Designing a minibinder for a YhcH/YjgK/YiaL family protein

This site mixes charged lysines and carboxylates with polar groups and nonpolar side chains, spread over loops, strands and a short stretch of helix. A binder must cover the greasy parts while finding partners for the polar groups it takes away from water. The target is a YhcH/YjgK/YiaL family protein from candidate-phylum bacteria, and the binder is a helical protein of 67 residues.

Target sequence: MIIDNIQNISLYPNLGEKIVKALRFLTEGNISQMETGRHEIDNSDVFAIVSTYKTKSQEESLWEAHRQYIDIQAMIEGSERIGHAPIDTLNITQPYDPAKDITALRGSGDMFILKPGMFAIFYPTDAHMPGVCADGNQQVKKIVIKVRAA

Starting binder: DNLTEEEAEELYFAVLDEIFEENGKDYDKTEKAFVKYMKKRYKGAFGIIYGWDYFNIYQNEVQKAAQ

The two are predicted to dock like this:
Amino acid sequence: MIIDNIQNISLYPNLGEKIVKALRFLTEGNISQMETGRHEIDNSDVFAIVSTYKTKSQEESLWEAHRQYIDIQAMIEGSERIGHAPIDTLNITQPYDPAKDITALRGSGDMFILKPGMFAIFYPTDAHMPGVCADGNQQVKKIVIKVRAA
Amino acid sequence: DNLTEEEAEELYFAVLDEIFEENGKDYDKTEKAFVKYMKKRYKGAFGIIYGWDYFNIYQNEVQKAAQ
Repeated sequence: MIIDNIQNISLYPNLGEKIVKALRFLTEGNISQMETGRHEIDNSDVFAIVSTYKTKSQEESLWEAHRQYIDIQAMIEGSERIGHAPIDTLNITQPYDPAKDITALRGSGDMFILKPGMFAIFYPTDAHMPGVCADGNQQVKKIVIKVRAA
Repeated sequence: DNLTEEEAEELYFAVLDEIFEENGKDYDKTEKAFVKYMKKRYKGAFGIIYGWDYFNIYQNEVQKAAQ
């Protein structure tokens, strides 16, 4: 997992062409102006999902991991807590669904706050619990850039 | 016969439309009812995760149409 300020993307030039393209999009793509929905950046290899939703309590929230795509997550509006754990420290509760690119898991990990101006990178080995409320049940707007892992 | 991704979305949005109208266009009630519906179709955590995902897309589309 990587977490940093968007202003620091120049520190990460060697994470691969597609990840670098995604990080540059966070600063150059006018993300504050984006409508909700799917936005292609490089066909199916790099695309963004912009959504708004209400954050939930940690007790309601669920652990997940992906295999086909790397997640690059950044807040457009509001903040949320996100749990992180190495996938091998958790127990799989729902086997990988290739149609949705998702595995469900159970266990514990570390919580951090993702705020506007920050980004987080979750590799397939990074399980995460997103959408946890930071200051009650707040509405947020988030961009998730999916980068094909292979 | 398995549904394509597009066919599944059309089905779930039709179900969401019905639930939304039945619950007086209340988003919180609609989310809860739709997740309950999805938990009958998918076992374990996936019913909840997919329920939230389709509901969030639906809510975002309804909000855009209201602008």

All structures and binding changes here are computed, not measured. Each mutant is built from and compared with the incumbent, the best design so far, which at first is the starting binder. Substitutions are always in the binder.

1. Problem: What happens when Lys43, in a loop, changes to Gln? Solution: Predicted binding is essentially unchanged, and the incumbent stays. Lys43 makes a backbone hydrogen bond to the target's Gln94, which Gln43 only grazes. That bond and the positive charge seem to matter little here.

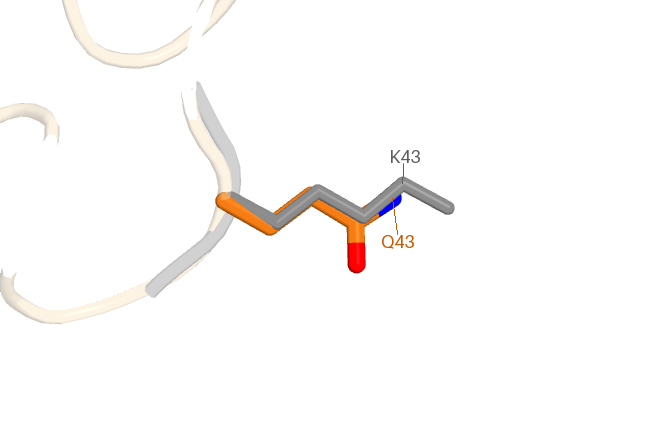
Lys43 to Gln, with no target residue near enough to draw; close-ups show old side chains in gray, new ones in orange and target residues in blue. Only one of the repeated predictions is pictured each time, with dashes for its possible hydrogen bonds; the text goes by what most predictions agree on, which may be fewer bonds.

2. Problem: How does Glu31 to Gln, in helix 2, fare? Solution: It is predicted to weaken binding. Glu31 forms a salt bridge with the target's Lys56, and the mutant cannot be placed reliably. Gln keeps the shape but drops the charge, so the charge probably matters.

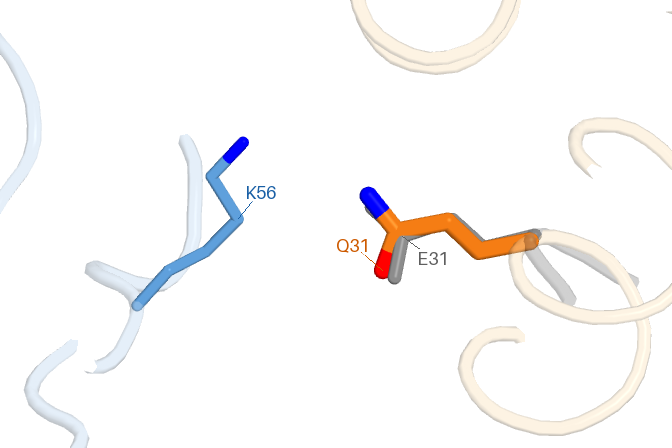
Glu31 to Gln beside the target's Lys56.

3. Problem: What follows from Ala45 to Ile with Ile48 to Val, both in helix 3? Solution: The pair is inferior by the score. Ala45 skims the target's Leu62, Gln94 and Ala104, while Ile48 rests against Leu62. The new arrangement is uncertain; Ile45 may crowd the surface, or the shorter Val48 may cover it less well.

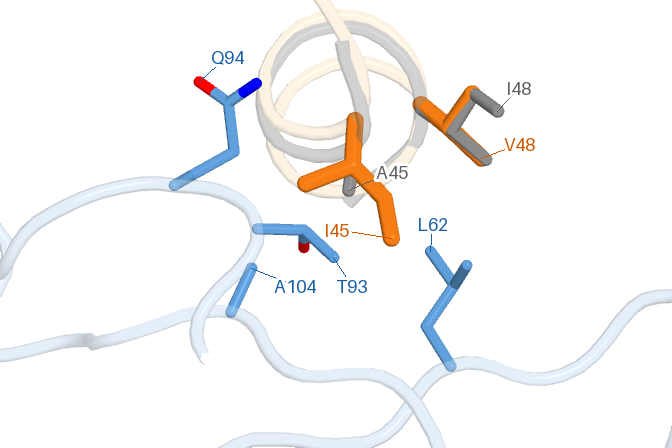
Ala45 to Ile and Ile48 to Val near the target's Leu62, Thr93, Gln94 and Ala104.

4. Problem: What does Gln63 to Thr do in helix 3? Solution: Predicted binding is weaker, with no dependable pose. Gln63 only brushes the target's Thr52, so the contacts do not explain the loss. Thr branches close to the backbone and may suit the helix less well.

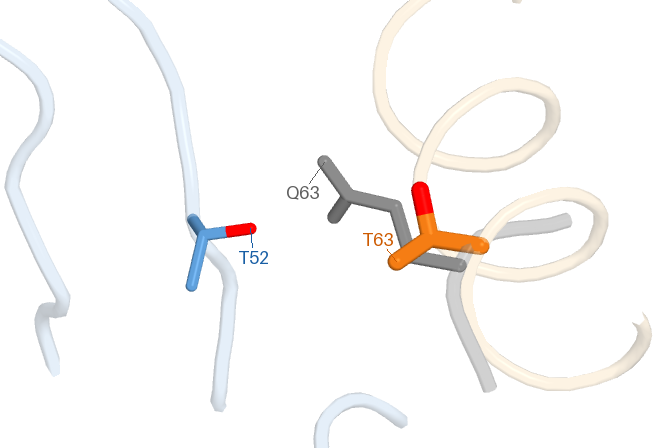
Gln63 to Thr near the target's Thr52.

5. Problem: What about Glu31 to Arg together with Tyr54 to Leu, in helix 3? Solution: They are predicted to weaken binding greatly, and the pose is unresolved. Arg would turn Glu31's attraction to the target's Lys56 into repulsion. Leu lacks the hydroxyl with which Tyr54 can hydrogen-bond to the target's Lys100. Either could contribute.

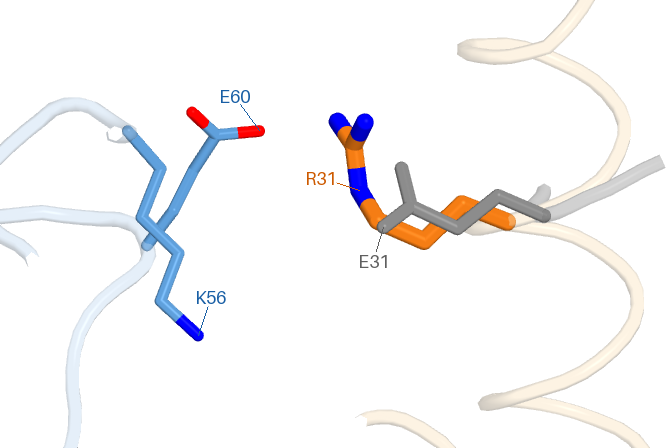
Glu31 to Arg near the target's Lys56 and Glu60.

6. Problem: How does the score respond to Tyr50 to Lys, in helix 3? Solution: The mutant is far inferior. Tyr50 hydrogen-bonds to the target's Asp97 and lies against its Lys100 and Ile102. No trustworthy pose emerges for Lys50, which probably cannot replace the ring and hydroxyl and would bring like charge toward Lys100.

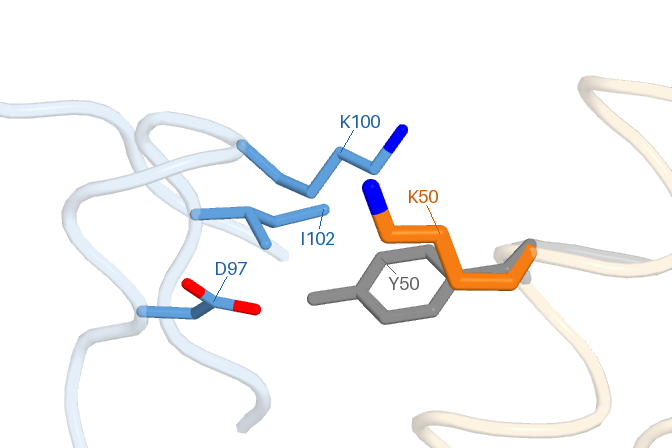
Tyr50 to Lys, overlaid on the earlier pose, with the target's Asp97, Lys100 and Ile102.

7. Problem: What comes of Asn56 to Pro with Lys64 to Glu, both in helix 3? Solution: Predicted binding is much weaker, and the placement is doubtful. Asn56 hardly meets the target's Thr52 and Tyr53, but proline tends to break helices. Lys64 hydrogen-bonds to the backbone of the target's Thr36, and a carboxylate cannot act as the same donor. Their effects are not separated.

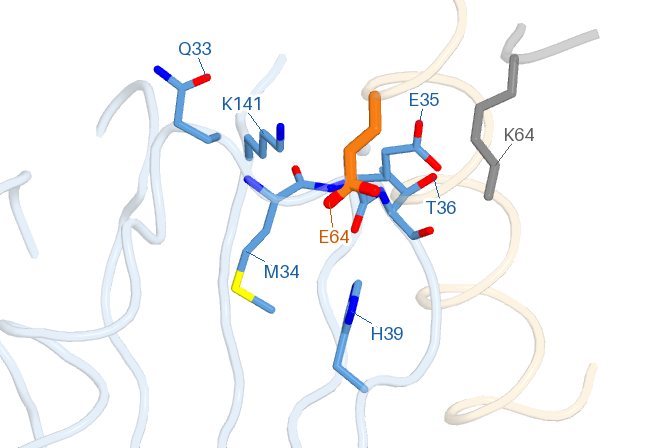
Lys64 to Glu, overlaid on the earlier pose, near the target's Glu35 and Thr36.

8. Problem: How do Ala45 to Asn and Tyr54 to Ser fare together? Solution: They are predicted to weaken binding, leaving no reliable pose. Asn45 would put a larger, polar group near the target's nonpolar Leu62 and Ala104. Ser54 keeps a hydroxyl but is probably too short to reach the target's Lys100. The cause could be either.

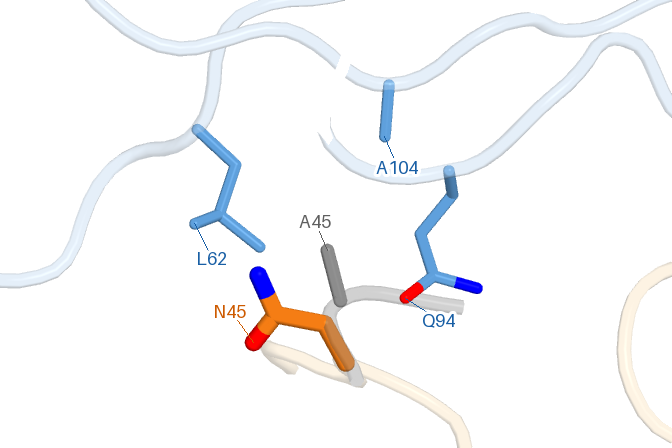
Ala45 to Asn, overlaid on the earlier pose, with the target's Leu62, Gln94 and Ala104.

9. Problem: What is the effect of Asn60 to Leu, in helix 3? Solution: By the score it is far inferior. Asn60 sits against the target's Thr36 and hydrogen-bonds to both the backbone and side chain of its Thr52. The mutant's pose is uncertain, but Leu is similar in size and nonpolar, which suggests that the amide's bonds are what count.

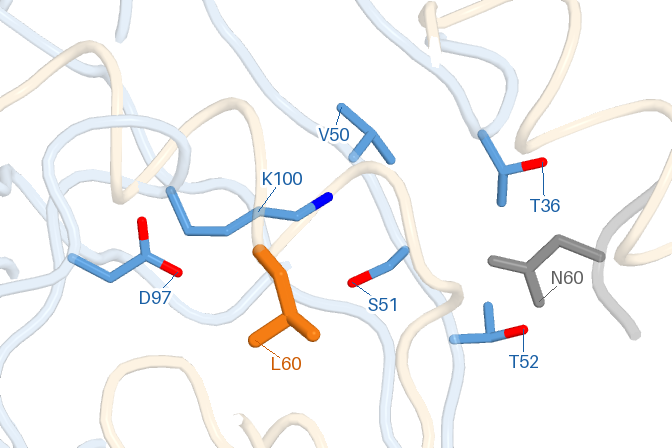
Asn60 to Leu, overlaid on the earlier pose, near the target's Thr36, Ser51 and Thr52.

10. Problem: What follows from Lys25 to Asn, in a loop, with Gln63 to Glu? Solution: Predicted binding is much stronger, and this mutant becomes the incumbent. Position 25 has no lasting target contact before or after, and Glu63 brushes the target's Thr52 as Gln did. Elsewhere, Ala45 settles against the target's Leu62. These contacts hardly explain the gain. Both substitutions make the binder more negative, which may suit the site's lysines, but neither can be credited alone.

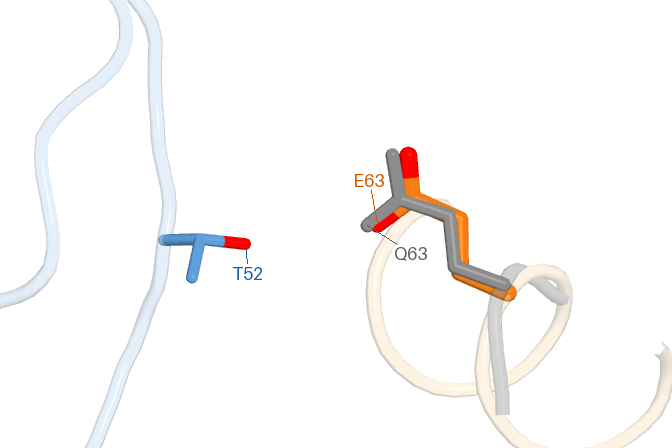
Gln63 to Glu near the target's Thr52.

11. Problem: What does Glu63 to Lys do? Solution: It is predicted to weaken binding sharply. Glu63 makes only glancing contact with the target's Thr52, yet the mutant has no dependable pose. A longer-range preference for negative over positive charge is plausible.

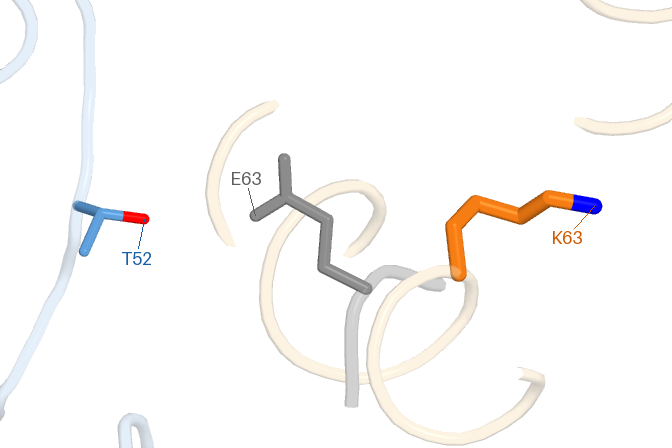
Glu63 to Lys, overlaid on the earlier pose, near the target's Thr52.

12. Problem: How does Trp52 to Arg, in helix 3, fare? Solution: It is superior by the score and becomes the incumbent. Trp52 lies against the target's Lys56 and Leu62. Arg52 gives up Leu62, still rests on Lys56, and hydrogen-bonds to the backbone of the target's Glu60. The new bond from this long, flexible donor may outweigh the like charge of Lys56 nearby.

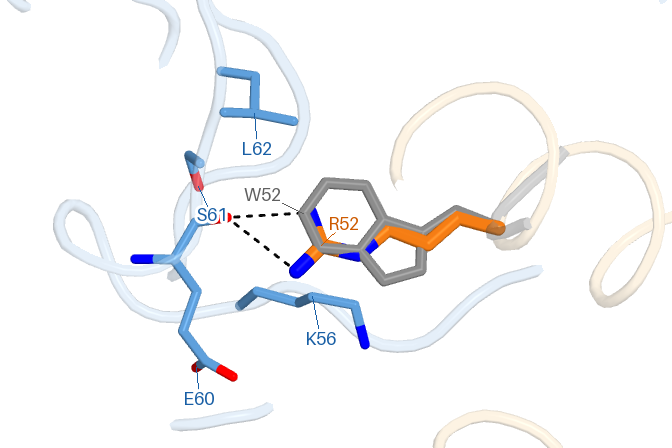
Trp52 to Arg with the target's Lys56, Glu60, Ser61 and Leu62.

13. Problem: What about Gly44 to Glu, in a loop, with Tyr50 to Phe? Solution: Predicted binding is much weaker. Phe50 still lies against the target's Lys100 and Ile102 but loses the hydrogen bond to its Asp97. Glu44, like Gly, only grazes the target's Gln94. The binder's Lys43 and Ala45 gain contacts with Gln94, while Ala45 leaves the target's Leu62. The missing hydroxyl is a likely cost, though replacing glycine may also strain the loop.

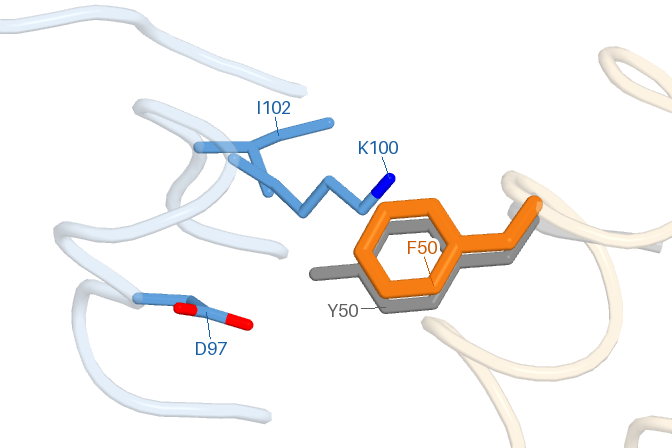
Tyr50 to Phe with the target's Asp97, Lys100 and Ile102.

14. Problem: What comes of Lys43 to Gln with Tyr54 to Trp? Solution: The pair is predicted to weaken binding. Gln43 again loses the backbone bond to the target's Gln94. Trp54 makes no lasting contact, so the target's Lys100 loses that hydrogen bond, along with its salt bridge to the binder's Glu5 in helix 1. Since Gln43 alone is neutral in the starting binder, Trp54 is the likelier cause.

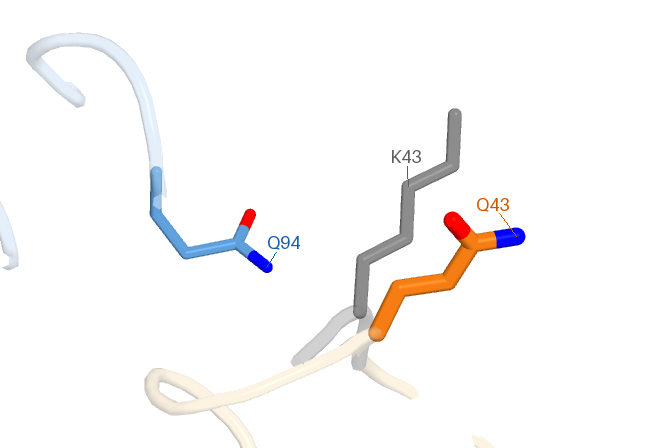
Lys43 to Gln near the target's Gln94.

15. Problem: How do Ile49 to Phe, in helix 3, and Glu63 to Trp fare together? Solution: They are far inferior by the score. Phe49 keeps Ile's contacts with the target's Leu62 and Ile102 and adds Glu64 and Ala104, while Trp63 drifts clear of the target's Thr52. Ala45 gains a backbone bond to the target's Gln94 but leaves Leu62. The binder's Phe46 loses the target's Thr103, and the Glu5 salt bridge breaks. The larger ring may shift the helix, or the lost charge may be responsible.

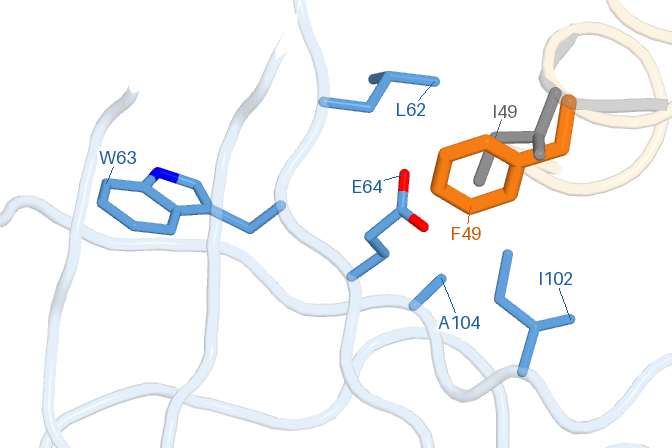
Ile49 to Phe among the target's Leu62, Trp63, Glu64, Ile102 and Ala104.

16. Problem: What follows from Glu31 to Asp with Phe46 to Tyr, in helix 3? Solution: Predicted binding is much weaker, and the pose is unresolved. Asp keeps Glu31's charge but may fall short of the target's Lys56. Phe46 nestles among the target's Gln94, Asp97, Ile102, Thr103 and Ala104, where a hydroxyl may not fit. Neither substitution is tested alone.

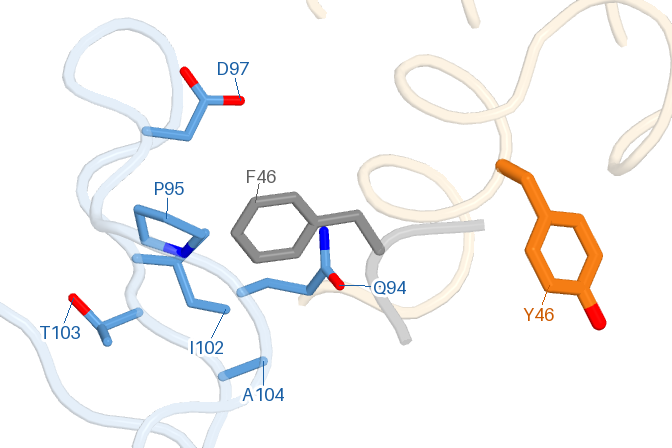
Phe46 to Tyr, overlaid on the earlier pose, near the target's Gln94, Asp97, Ile102 and Ala104.

17. Problem: What is the effect of Glu31 to Asp with Arg52 to Tyr? Solution: They are predicted to weaken binding greatly, with no trustworthy placement. Both original residues meet the target's Lys56. Asp31 may again be too short, and the rigid Tyr52 may miss Arg's bond to the backbone of the target's Glu60. The blame cannot be divided.

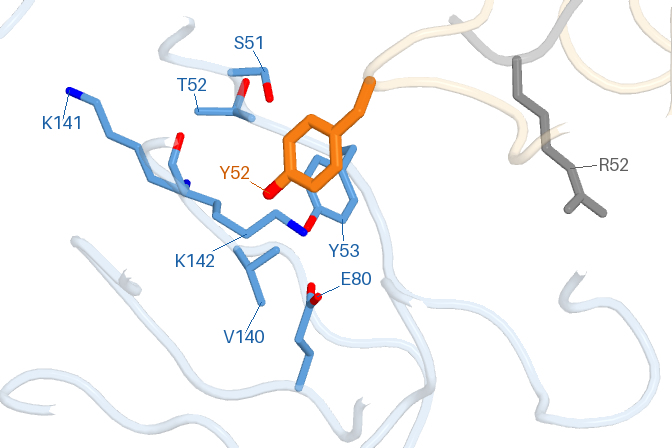
Arg52 to Tyr, overlaid on the earlier pose, near the target's Ser51, Thr52 and Tyr53.

The best design overall is mutant 12, carrying Lys25 to Asn, Gln63 to Glu and Trp52 to Arg. Its predicted binding is much stronger than the starting binder's, and its interface is modelled with confidence.

Final binder: DNLTEEEAEELYFAVLDEIFEENGNDYDKTEKAFVKYMKKRYKGAFGIIYGRDYFNIYQNEVEKAAQ

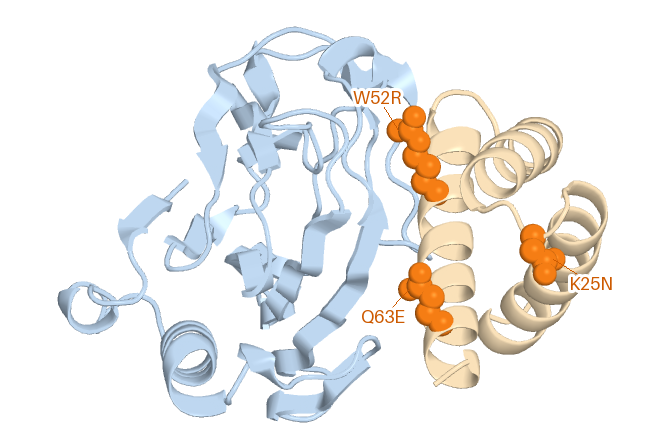
The final complex, with the target in pale blue, the binder in pale orange and side chains that differ from the start as orange spheres.

For this target, the predictions favor a nonpolar center on binder helix 3, with Ala45, Phe46, Ile48 and Ile49 covering the target's Leu62, Ile102 and Ala104. Mutants that resize these residues score lower, though each carries more than one substitution. Around that center, they favor hydrogen bonds from binder to target: Tyr50 to Asp97, Tyr54 to Lys100, Asn60 to Thr52, Arg52 to the Glu60 backbone and Lys64 to the Thr36 backbone. The binder's Glu5, Asp28 and Glu31 pair with the target's Lys100, Lys54 and Lys56, respectively, and Glu is favored over Lys at binder position 63.

The clearest things to avoid in the binder are a neutral amide at 31, lysine at 50 or 63, threonine at 63 and leucine at 60. Paired substitutions also caution against shortening Glu31, replacing Tyr54, removing Tyr50's hydroxyl and putting proline in helix 3.